The starting design is an antibody Fv modelled against the protein component of ribonuclease P from Hahella. It sits mainly on the target's loops, with both its heavy chain (HC) and light chain (LC) making contact.

Target: MSTYEFPRSLRLLKPGDFRNVFEQAEYKAGHPALLLLARSNQCNCPRLGLVIAKRNVKLSTGRNRVKRIIRDRFRLQQHQLPPIDIVVIARRPLADIDNAELHQCMVKLLAKLSRQYESNPPDRSSSSTA

Starting design: VH: QVQLQESGPGLVKPSETLSLTCTVSGFTRSRARRHWVRQAPGKGLEWLGVIEYSGDTNYNTPFTSRLTISVDTSKNQFSLKLSSVTAADTAVYYCARQKGSSLKHWGQGTLVTVSS VL: EIVLTQSPDFQSVTPKEKVTITCRASQSVSSYLHWYQQKPDQSPKLLIKHASRLESGIPSRFSGSGSGTDFTLTINSLEAEDAATYYCQQSFGRDITFGQGTKLEIK

Structure prediction before any mutation:
């Protein structure tokens, strides 16, 4: 039995879940290849949604690769995450990032979101869009 | 070290409002979710509700009509008001601070007795 | 509402014995199940988080296992100071709930 499962209840699946984070983001962590937007949720678990557009990662195999790595990193870090809804948004350099660099990038960005949640968030972080 | 301390009256008359304050102290300025939990004498733990830094609350369903949790960030305090109390509300009341998904830091608890 | 049912409600145990306490959830809580110890006249103390992660400062004789609906707290070699009431708590649902508690006493 694995304590690091990634069931559907930890996923943002509905357009309204994504829209809520986009329009009312409370936390933000950026990298040239990725933008993470997040907002406190009404449940007690972190949840993950991905926006990996074809215009940013052209090949379907590339999109599947980055999605798998991002999901793996979230799954393995989930117990250190506060109860936030996280949307990971691709930027163009994401297609060219290697696996090791992507793993490390996600470690740092998720840690940054956790620190923002634990501290006083900036008044200006809401309303920001990718 | 994060420390939590409950304060408020130990005796409340039936039909009145139970009011408690939790003061958070220590070196952290964390604004993580803060909870109220109670325990009737000889009974188990009962979650009452939670408040976020934003002021958003979630109350345990049986208490939604009687419970108010609020936060005063300038004093690093949060409070509980439970209206229309009866003897069934006699309990030790704990405040707690969430870390991740668990309740890591707890106050010492304060007994509130509801009696005529 | 997610109901947590502990078993047993009460157990009288001999020091150095292995103790097992179970917690069953009415629906899956994934790995979002935590264990607390409460000694008489004290606040609850977090022992294990996320089913199996031992909290810092907790003796290694404590361990947890399980996921989904069935969870176990194990005390591998009971010590006198382990006499307490133990609670499981889930944080997967919108409302947090606790098990009814398991009281351990020393014979």
């Amino acid at each position: 039995m694995s304590t690091y499962e990634f069931p559907r209840s930890l996923r943002l699946l509905k357009p309204g879940d994504f829209r809520n984070v986009f329009e009312q983001a409370e936390y933000k962590a950026g990298h040239p290849a990725l933008l993470l937007l997040a907002r406190s949720n009404q449940c007690n678990c972190p949840r993950l949604g991905l926006v990996i557009a074809k215009r940013n990662v052209k090949l379907s195999t590339g999109r599947n690769r980055v999605k798998r790595i991002i999901r793996d990193r979230f799954r393995l870090q989930q117990h250190q995450l506060p109860p936030i809804d996280i949307v990971v948004i691709a930027r163009r350099p994401l297609a060219d990032i290697d696996n090791a660099e992507l793993h490390q990038c996600m470690v740092k960005l998720l840690a940054k979101l956790s620190r923002q949640y634990e501290s006083n968030p900036p008044d200006r972080s809401s309303s920001s869009t990718a | 070290q994060v420390q939590l301390q409950e304060s408020g009256p130990g005796l409340v008359k039936p039909s009145e409002t139970l009011s408690l304050t939790c003061t958070v102290s220590g070196f952290t300025r964390s604004r993580a979710r803060r909870h109220w939990v109670r325990q009737a004498p000889g009974k188990g733990l009962e979650w009452l509700g939670v408040i976020e830094y934003s002021g958003d609350t979630n109350y345990n369903t049986p208490f939604t009509s009687r419970l108010t949790i609020s936060v005063d960030t300038s004093k690093n305090q949060f409070s509980l008001k439970l209206s229309s109390v009866t003897a069934a509300d006699t309990a030790v009341y704990y405040c707690a601070r969430q870390k991740g998904s668990s309740l890591k830091h707890w106050g010492q608890g304060t007994l509130v007795t509801v009696s005529s | 509402e997610i109901v947590l049912t502990q078993s047993p409600d009460f157990q009288s145990v001999t020091p150095k014995e292995k103790v097992t306490i179970t917690c069953r959830a009415s629906q899956s809580v994934s790995s979002y199940l935590h264990w607390y110890q409460q000694k008489p006249d004290q606040s609850p103390k977090l022992l294990i988080k996320h089913a199996s992660r031992l909290e810092s400062g907790i003796p290694s004789r404590f361990s947890g296992s399980g996921s989904g609906t069935d969870f176990t707290l194990t005390i591998n070699s009971l010590e006198a100071e382990d006499a307490a009431t133990y609670y499981c708590q889930q944080s997967f649902g919108r409302d947090i709930t606790f098990g009814q508690g398991t009281k351990l006493e020393i014979k």

Binder residues are marked HC or LC, and unmarked ones belong to the target; numbering runs sequentially along each chain. HC R33 and the third LC loop meet the stretch around N44, the other LC loops reach H79, and the HC also touches the region from E118 to P121. All structures and binding effects here are computed, not measured. Each step is compared with the template, the best design so far.

LC H50 rests against H79. Does the binder attach better after LC H50K?

Prediction: No, it attaches far less well. No reliable pose emerges, but a flexible, charged lysine may be a poor replacement for a ring beside H79.

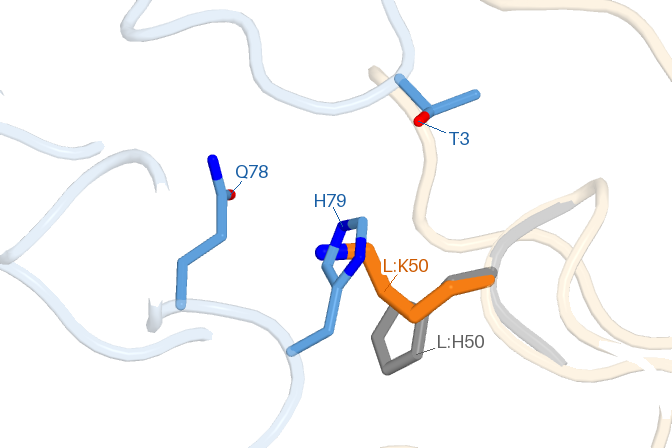
LC H50K on the template's pose, with the old side chain gray, the new one orange and target T3, Q78 and H79 blue. Only one of the repeated predictions is pictured each time, with dashes for its possible hydrogen bonds; a bond that most other predictions lack is treated as absent in the text.

HC E52 grazes S40 and N41, and LC S91 grazes N44 and C45. Is binding gained or reduced with HC E52S + LC S91N?

Prediction: Reduced. The variant cannot be placed with confidence, and neither substitution can be singled out.

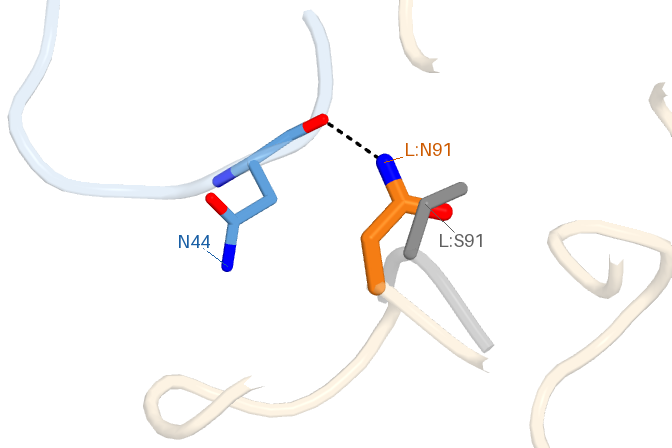
LC S91N beside target N44.

LC R94 hydrogen-bonds to N44 through its backbone. Is binding impaired by LC R94S?

Prediction: Yes, severely, and the pose is uncertain. Serine could make the same backbone bond, so that contact does not explain the loss. Side-chain length or positive charge may matter.

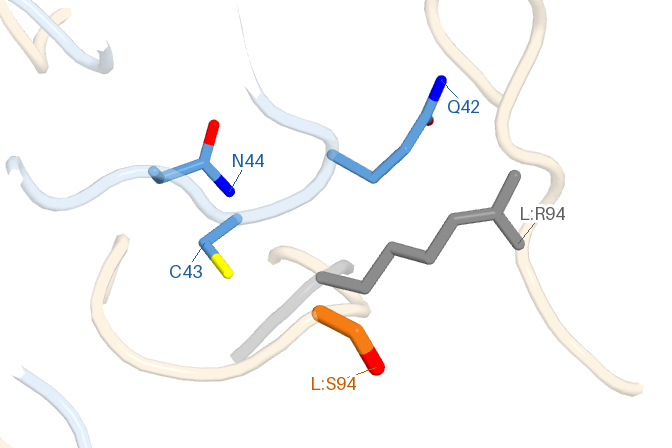
LC R94S with target Q42, C43 and N44.

HC S30 hydrogen-bonds to the E118 backbone. How is binding affected by HC S30N?

Prediction: It isn't, really, and the template stays. Asparagine only brushes E118 and S119, which suggests the original bond contributes little.

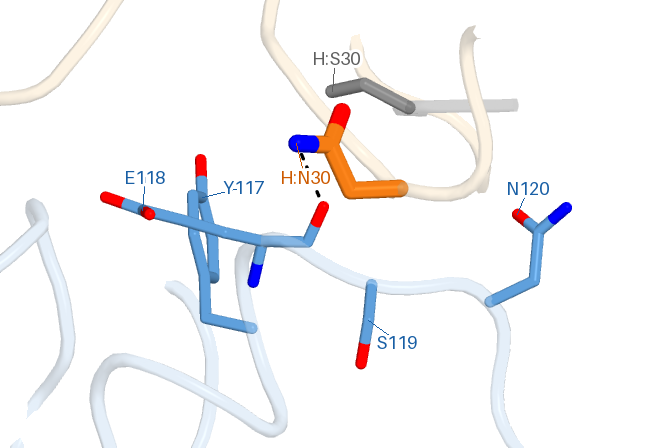
HC S30N near target E118 and S119, with the template laid onto the new pose.

HC R33 hydrogen-bonds to N44 and the backbones of N41 and C43, and lies against P83. LC S52 just reaches T3. Is the HC R33I + LC S52I variant a poorer binder than the template?

Prediction: Yes, far poorer, with no dependable pose. Isoleucine cannot make arginine's side-chain hydrogen bonds, a plausible cause, though the LC substitution may contribute.

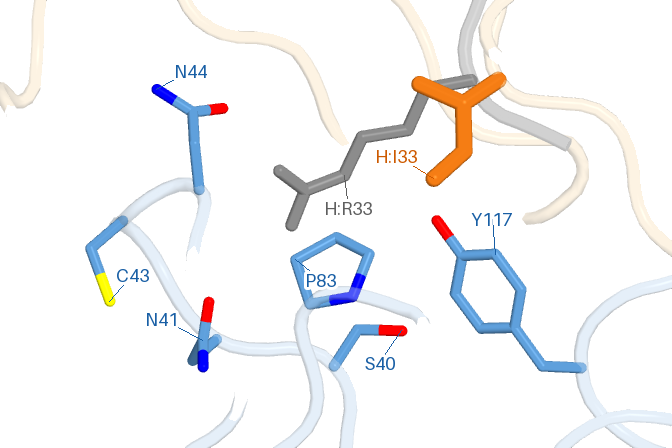
HC R33I on the template's pose, near target N41, C43, N44 and P83.

HC R31 hydrogen-bonds to N120, while LC H50 contacts H79. Could HC R31Q + LC H50L boost binding?

Prediction: No, it likely reduces binding sharply, and the pose is unresolved. This fits a preference for histidine at LC 50, but losing the arginine could also matter.

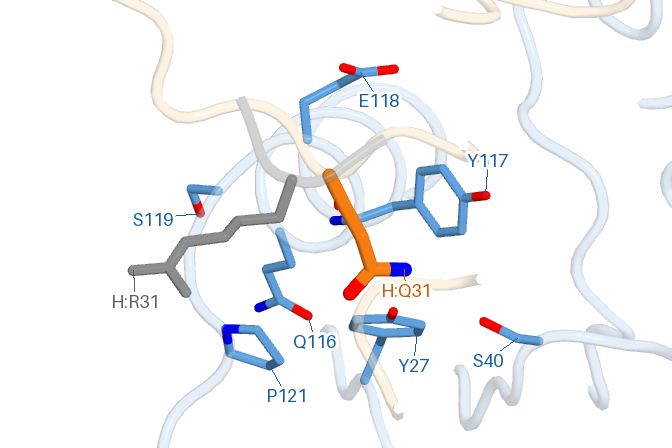
HC R31Q on the template's pose, near target Y27, Y117 and E118.

LC Y32 lies against C45 and P46 and hydrogen-bonds to Q78. Does the binder attach better after LC Y32F?

Prediction: No, much less well, and no convincing pose is found. Only the hydroxyl is removed, so its bond to Q78 is probably important.

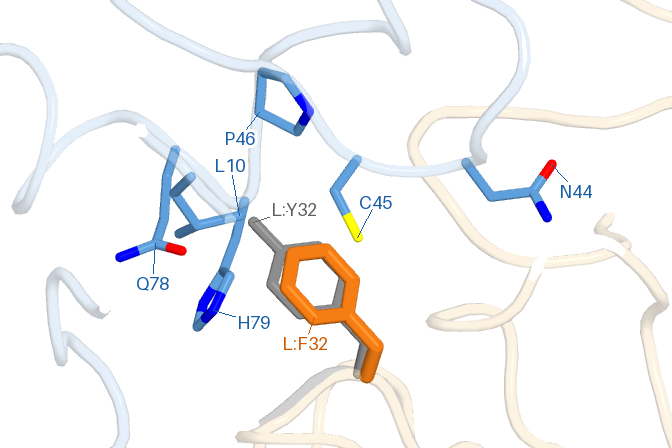
LC Y32F on the template's pose, near target C45, P46 and Q78.

HC G100 scarcely contacts L81 and P83. Is binding gained or reduced with HC G100L?

Prediction: Gained, and this variant becomes the template. Leucine settles against Q80, L81 and P82, probably burying nonpolar surface that glycine leaves open. Elsewhere, hydrogen bonds form from HC R33 to S40 and from LC S52 to the S2 backbone. LC Y32 gains packing against H79, while LC S31 loses its packing against T3.

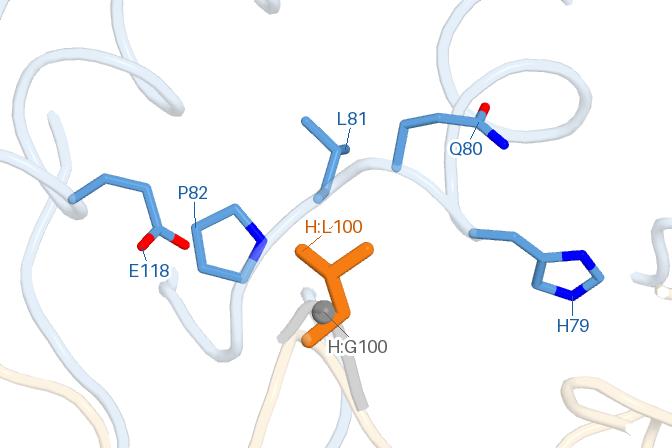
HC G100L with target Q80, L81 and P82.

LC S31 hydrogen-bonds to H79 and the T3 backbone, and the LC R94 backbone bonds to N44. Is binding impaired by LC S31G + LC R94K?

Prediction: Not at all; it's enhanced, and both enter the template. Lysine keeps the backbone bond, glycine only skims T3 and H79, and the recently gained bonds to S40 and S2 disappear. These contacts do not explain the improvement, although lysine preserves the length and charge that serine lacks at LC 94.

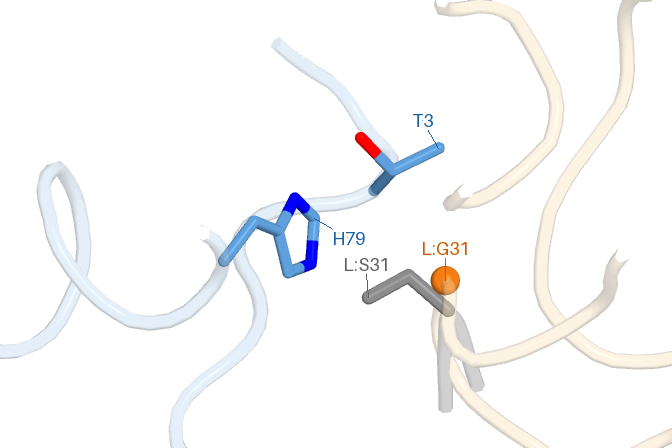
LC S31G with target T3 and H79.

HC R29 leans on N120, and LC I96 lightly contacts N44. How is binding affected by HC R29Y + LC I96S?

Prediction: Very negatively. Without a trustworthy pose, the loss could reflect either the aromatic ring at HC 29 or the smaller, polar residue at LC 96.

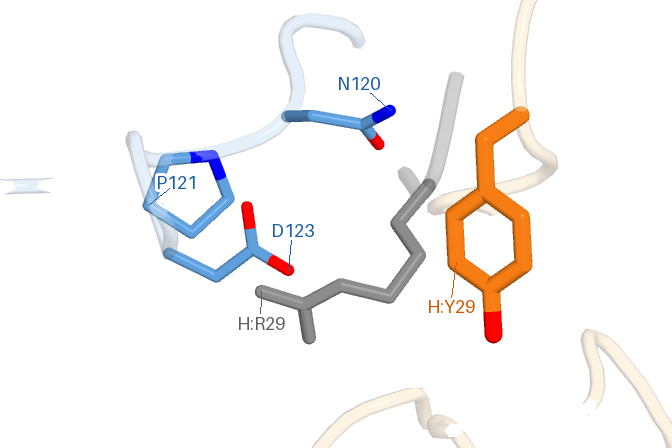
HC R29Y on the template's pose, near target N120, P121 and D123.

LC S30 brushes T3 and E5, as LC S91 does N44 and C45. Is the LC S30A + LC S91V variant a poorer binder than the template?

Prediction: No, an equivalent one, and it is not kept. Valine packs against N44 and bonds to it through its backbone, but LC K94 loses its own bond there and LC F92 its packing against C45. Gains and losses may cancel.

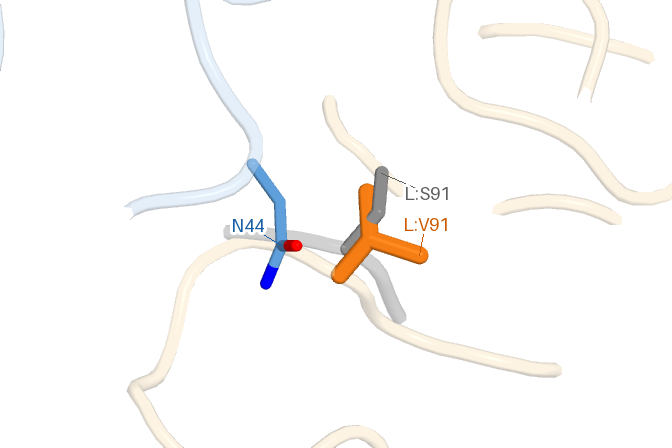
LC S91V beside target N44.

HC E52 makes only glancing contact with S40, N41 and Q42. Could HC E52Q boost binding?

Prediction: Yes, it likely does, and it joins the template. Glutamine hydrogen-bonds to S40, Q42 and the N41 backbone, and HC R33 regains its bond to S40. The amide probably helps because it keeps glutamate's reach while dropping the charge and adding a hydrogen-bond donor. The serine tried earlier may be too short.

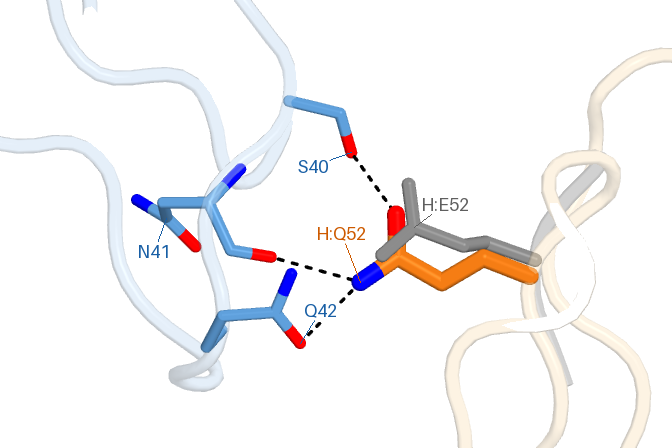
HC E52Q with target S40, N41 and Q42.

HC K99 hardly reaches E118. Does the binder attach better after HC K99N?

Prediction: No, about as before, so the template stands. Asparagine is just as loosely engaged with E118, suggesting that neither side chain adds much.

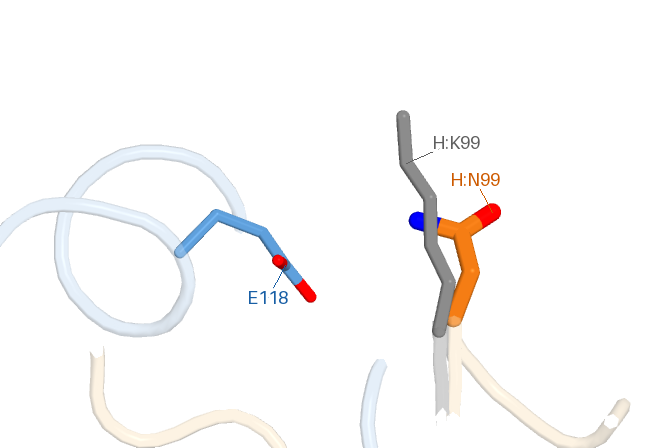
HC K99N beside target E118.

LC H50 rests on H79, and LC F92 on P7 and C45. Is binding gained or reduced with LC H50Q + LC F92L?

Prediction: Reduced. Glutamine still meets H79, leucine lies against S9 and C45, and LC S67 loses a hydrogen bond to the M1 backbone. Flat rings may fit these surfaces better, but the two effects cannot be separated.

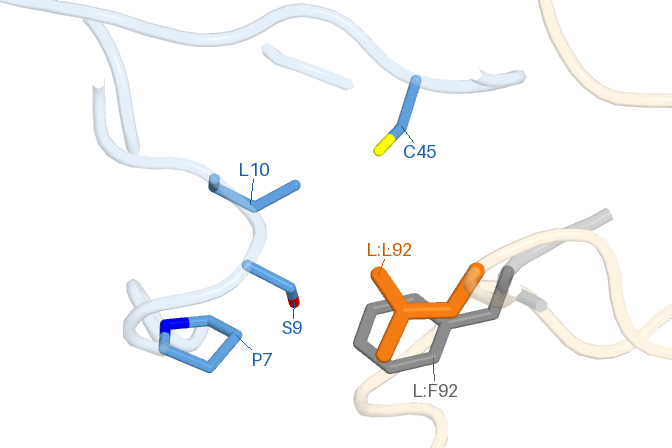
LC F92L with target P7, S9 and C45.

HC S30 now has no stable contact, while HC L100 covers Q80, L81 and P82. Is binding impaired by HC S30G + HC L100R?

Prediction: Yes, heavily. Glycine skims Y117 to N120, arginine packs only against Q80, and HC R33 loses its bonds to S40 and the P83 backbone. A charged group probably suits the nonpolar L81 and P82 poorly, though the glycine may share responsibility.

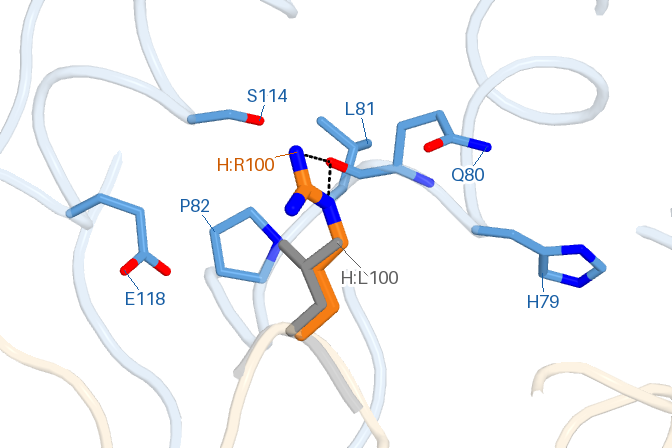
HC L100R with target Q80, L81 and P82.

HC D56 both packs against and hydrogen-bonds to Q42, and LC R53 grazes Q80. How is binding affected by HC D56S + LC R53I?

Prediction: Hardly at all, and the template is unchanged. Serine keeps the bond to Q42, and isoleucine only brushes H79 and Q80. Neither charge appears essential.

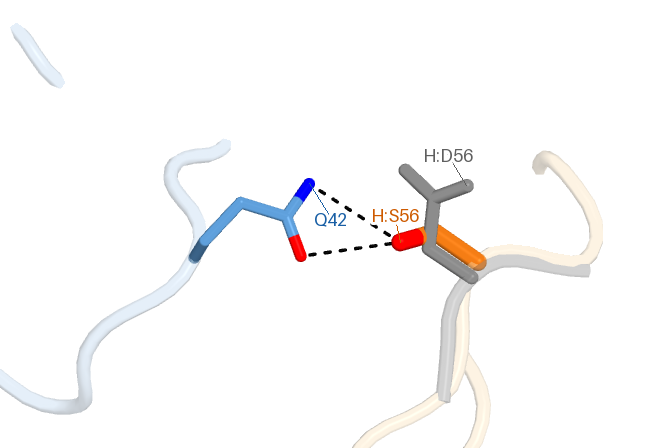
HC D56S beside target Q42.

HC R33 bonds to S40 and the backbones of N41, C43 and P83, and also rests on P83. LC F92 lies against P7 and C45. Is the HC R33N + LC F92G variant a poorer binder than the template?

Prediction: Yes, a much poorer one. Asparagine has only faint contact with N41, P83 and Y117, and glycine with S9. The bonds from HC R31 to Y27 and HC D56 to Q42 also go. Both replacements seem too short to keep the old contacts, though their shares of the loss are unknown.

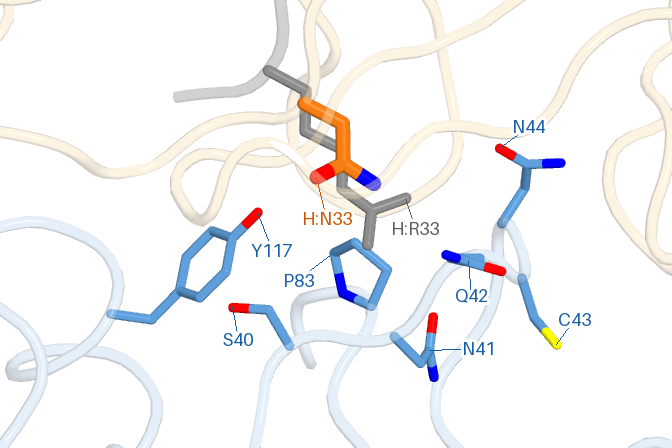
HC R33N with target S40, N41, C43 and P83.

The best design overall carries HC E52Q + HC G100L + LC S31G + LC R94K. It has a confidently modelled interface and is predicted to bind far better than the starting design.

Final design: VH: QVQLQESGPGLVKPSETLSLTCTVSGFTRSRARRHWVRQAPGKGLEWLGVIQYSGDTNYNTPFTSRLTISVDTSKNQFSLKLSSVTAADTAVYYCARQKLSSLKHWGQGTLVTVSS VL: EIVLTQSPDFQSVTPKEKVTITCRASQSVSGYLHWYQQKPDQSPKLLIKHASRLESGIPSRFSGSGSGTDFTLTINSLEAEDAATYYCQQSFGKDITFGQGTKLEIK

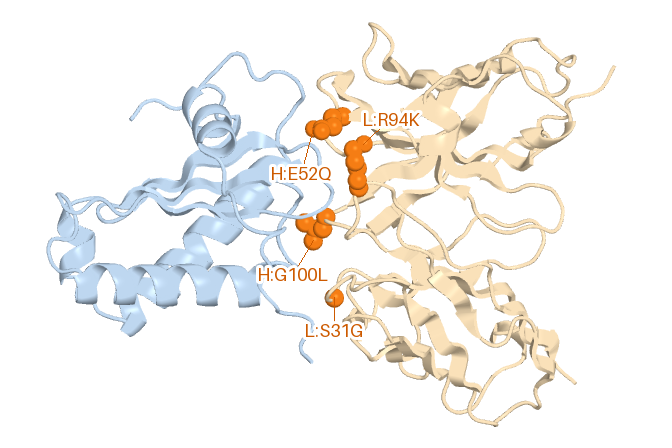
The final complex, with the target pale blue, the binder pale orange and side chains that differ from the start as orange spheres.

The predictions favor a binder that supplies hydrogen bonds along S40 to N44. That calls for long donor side chains at HC R33 and HC Q52, aspartate or serine at HC 56 facing Q42, and backbone bonds from LC G93 and LC K94 to N44. A long, positive side chain appears preferable at LC 94.

Around this polar core, they favor close packing: nonpolar HC L100 against Q80 to P82, LC H50 against H79, LC F92 against P7 and C45, and LC Y32 against C45 and P46 with its hydroxyl bonded to Q78. HC R31 adds a modelled salt bridge to E26 and contact with Y27, and LC S67 meets the target's first residues, though neither is tested alone.

The clearest changes to avoid are removing the LC Y32 hydroxyl, lysine at LC 50 and serine at LC 94. Paired substitutions also argue against shortening HC R33 or LC F92 and against arginine at HC 100. HC 30 and HC 99 each accept asparagine with little predicted effect.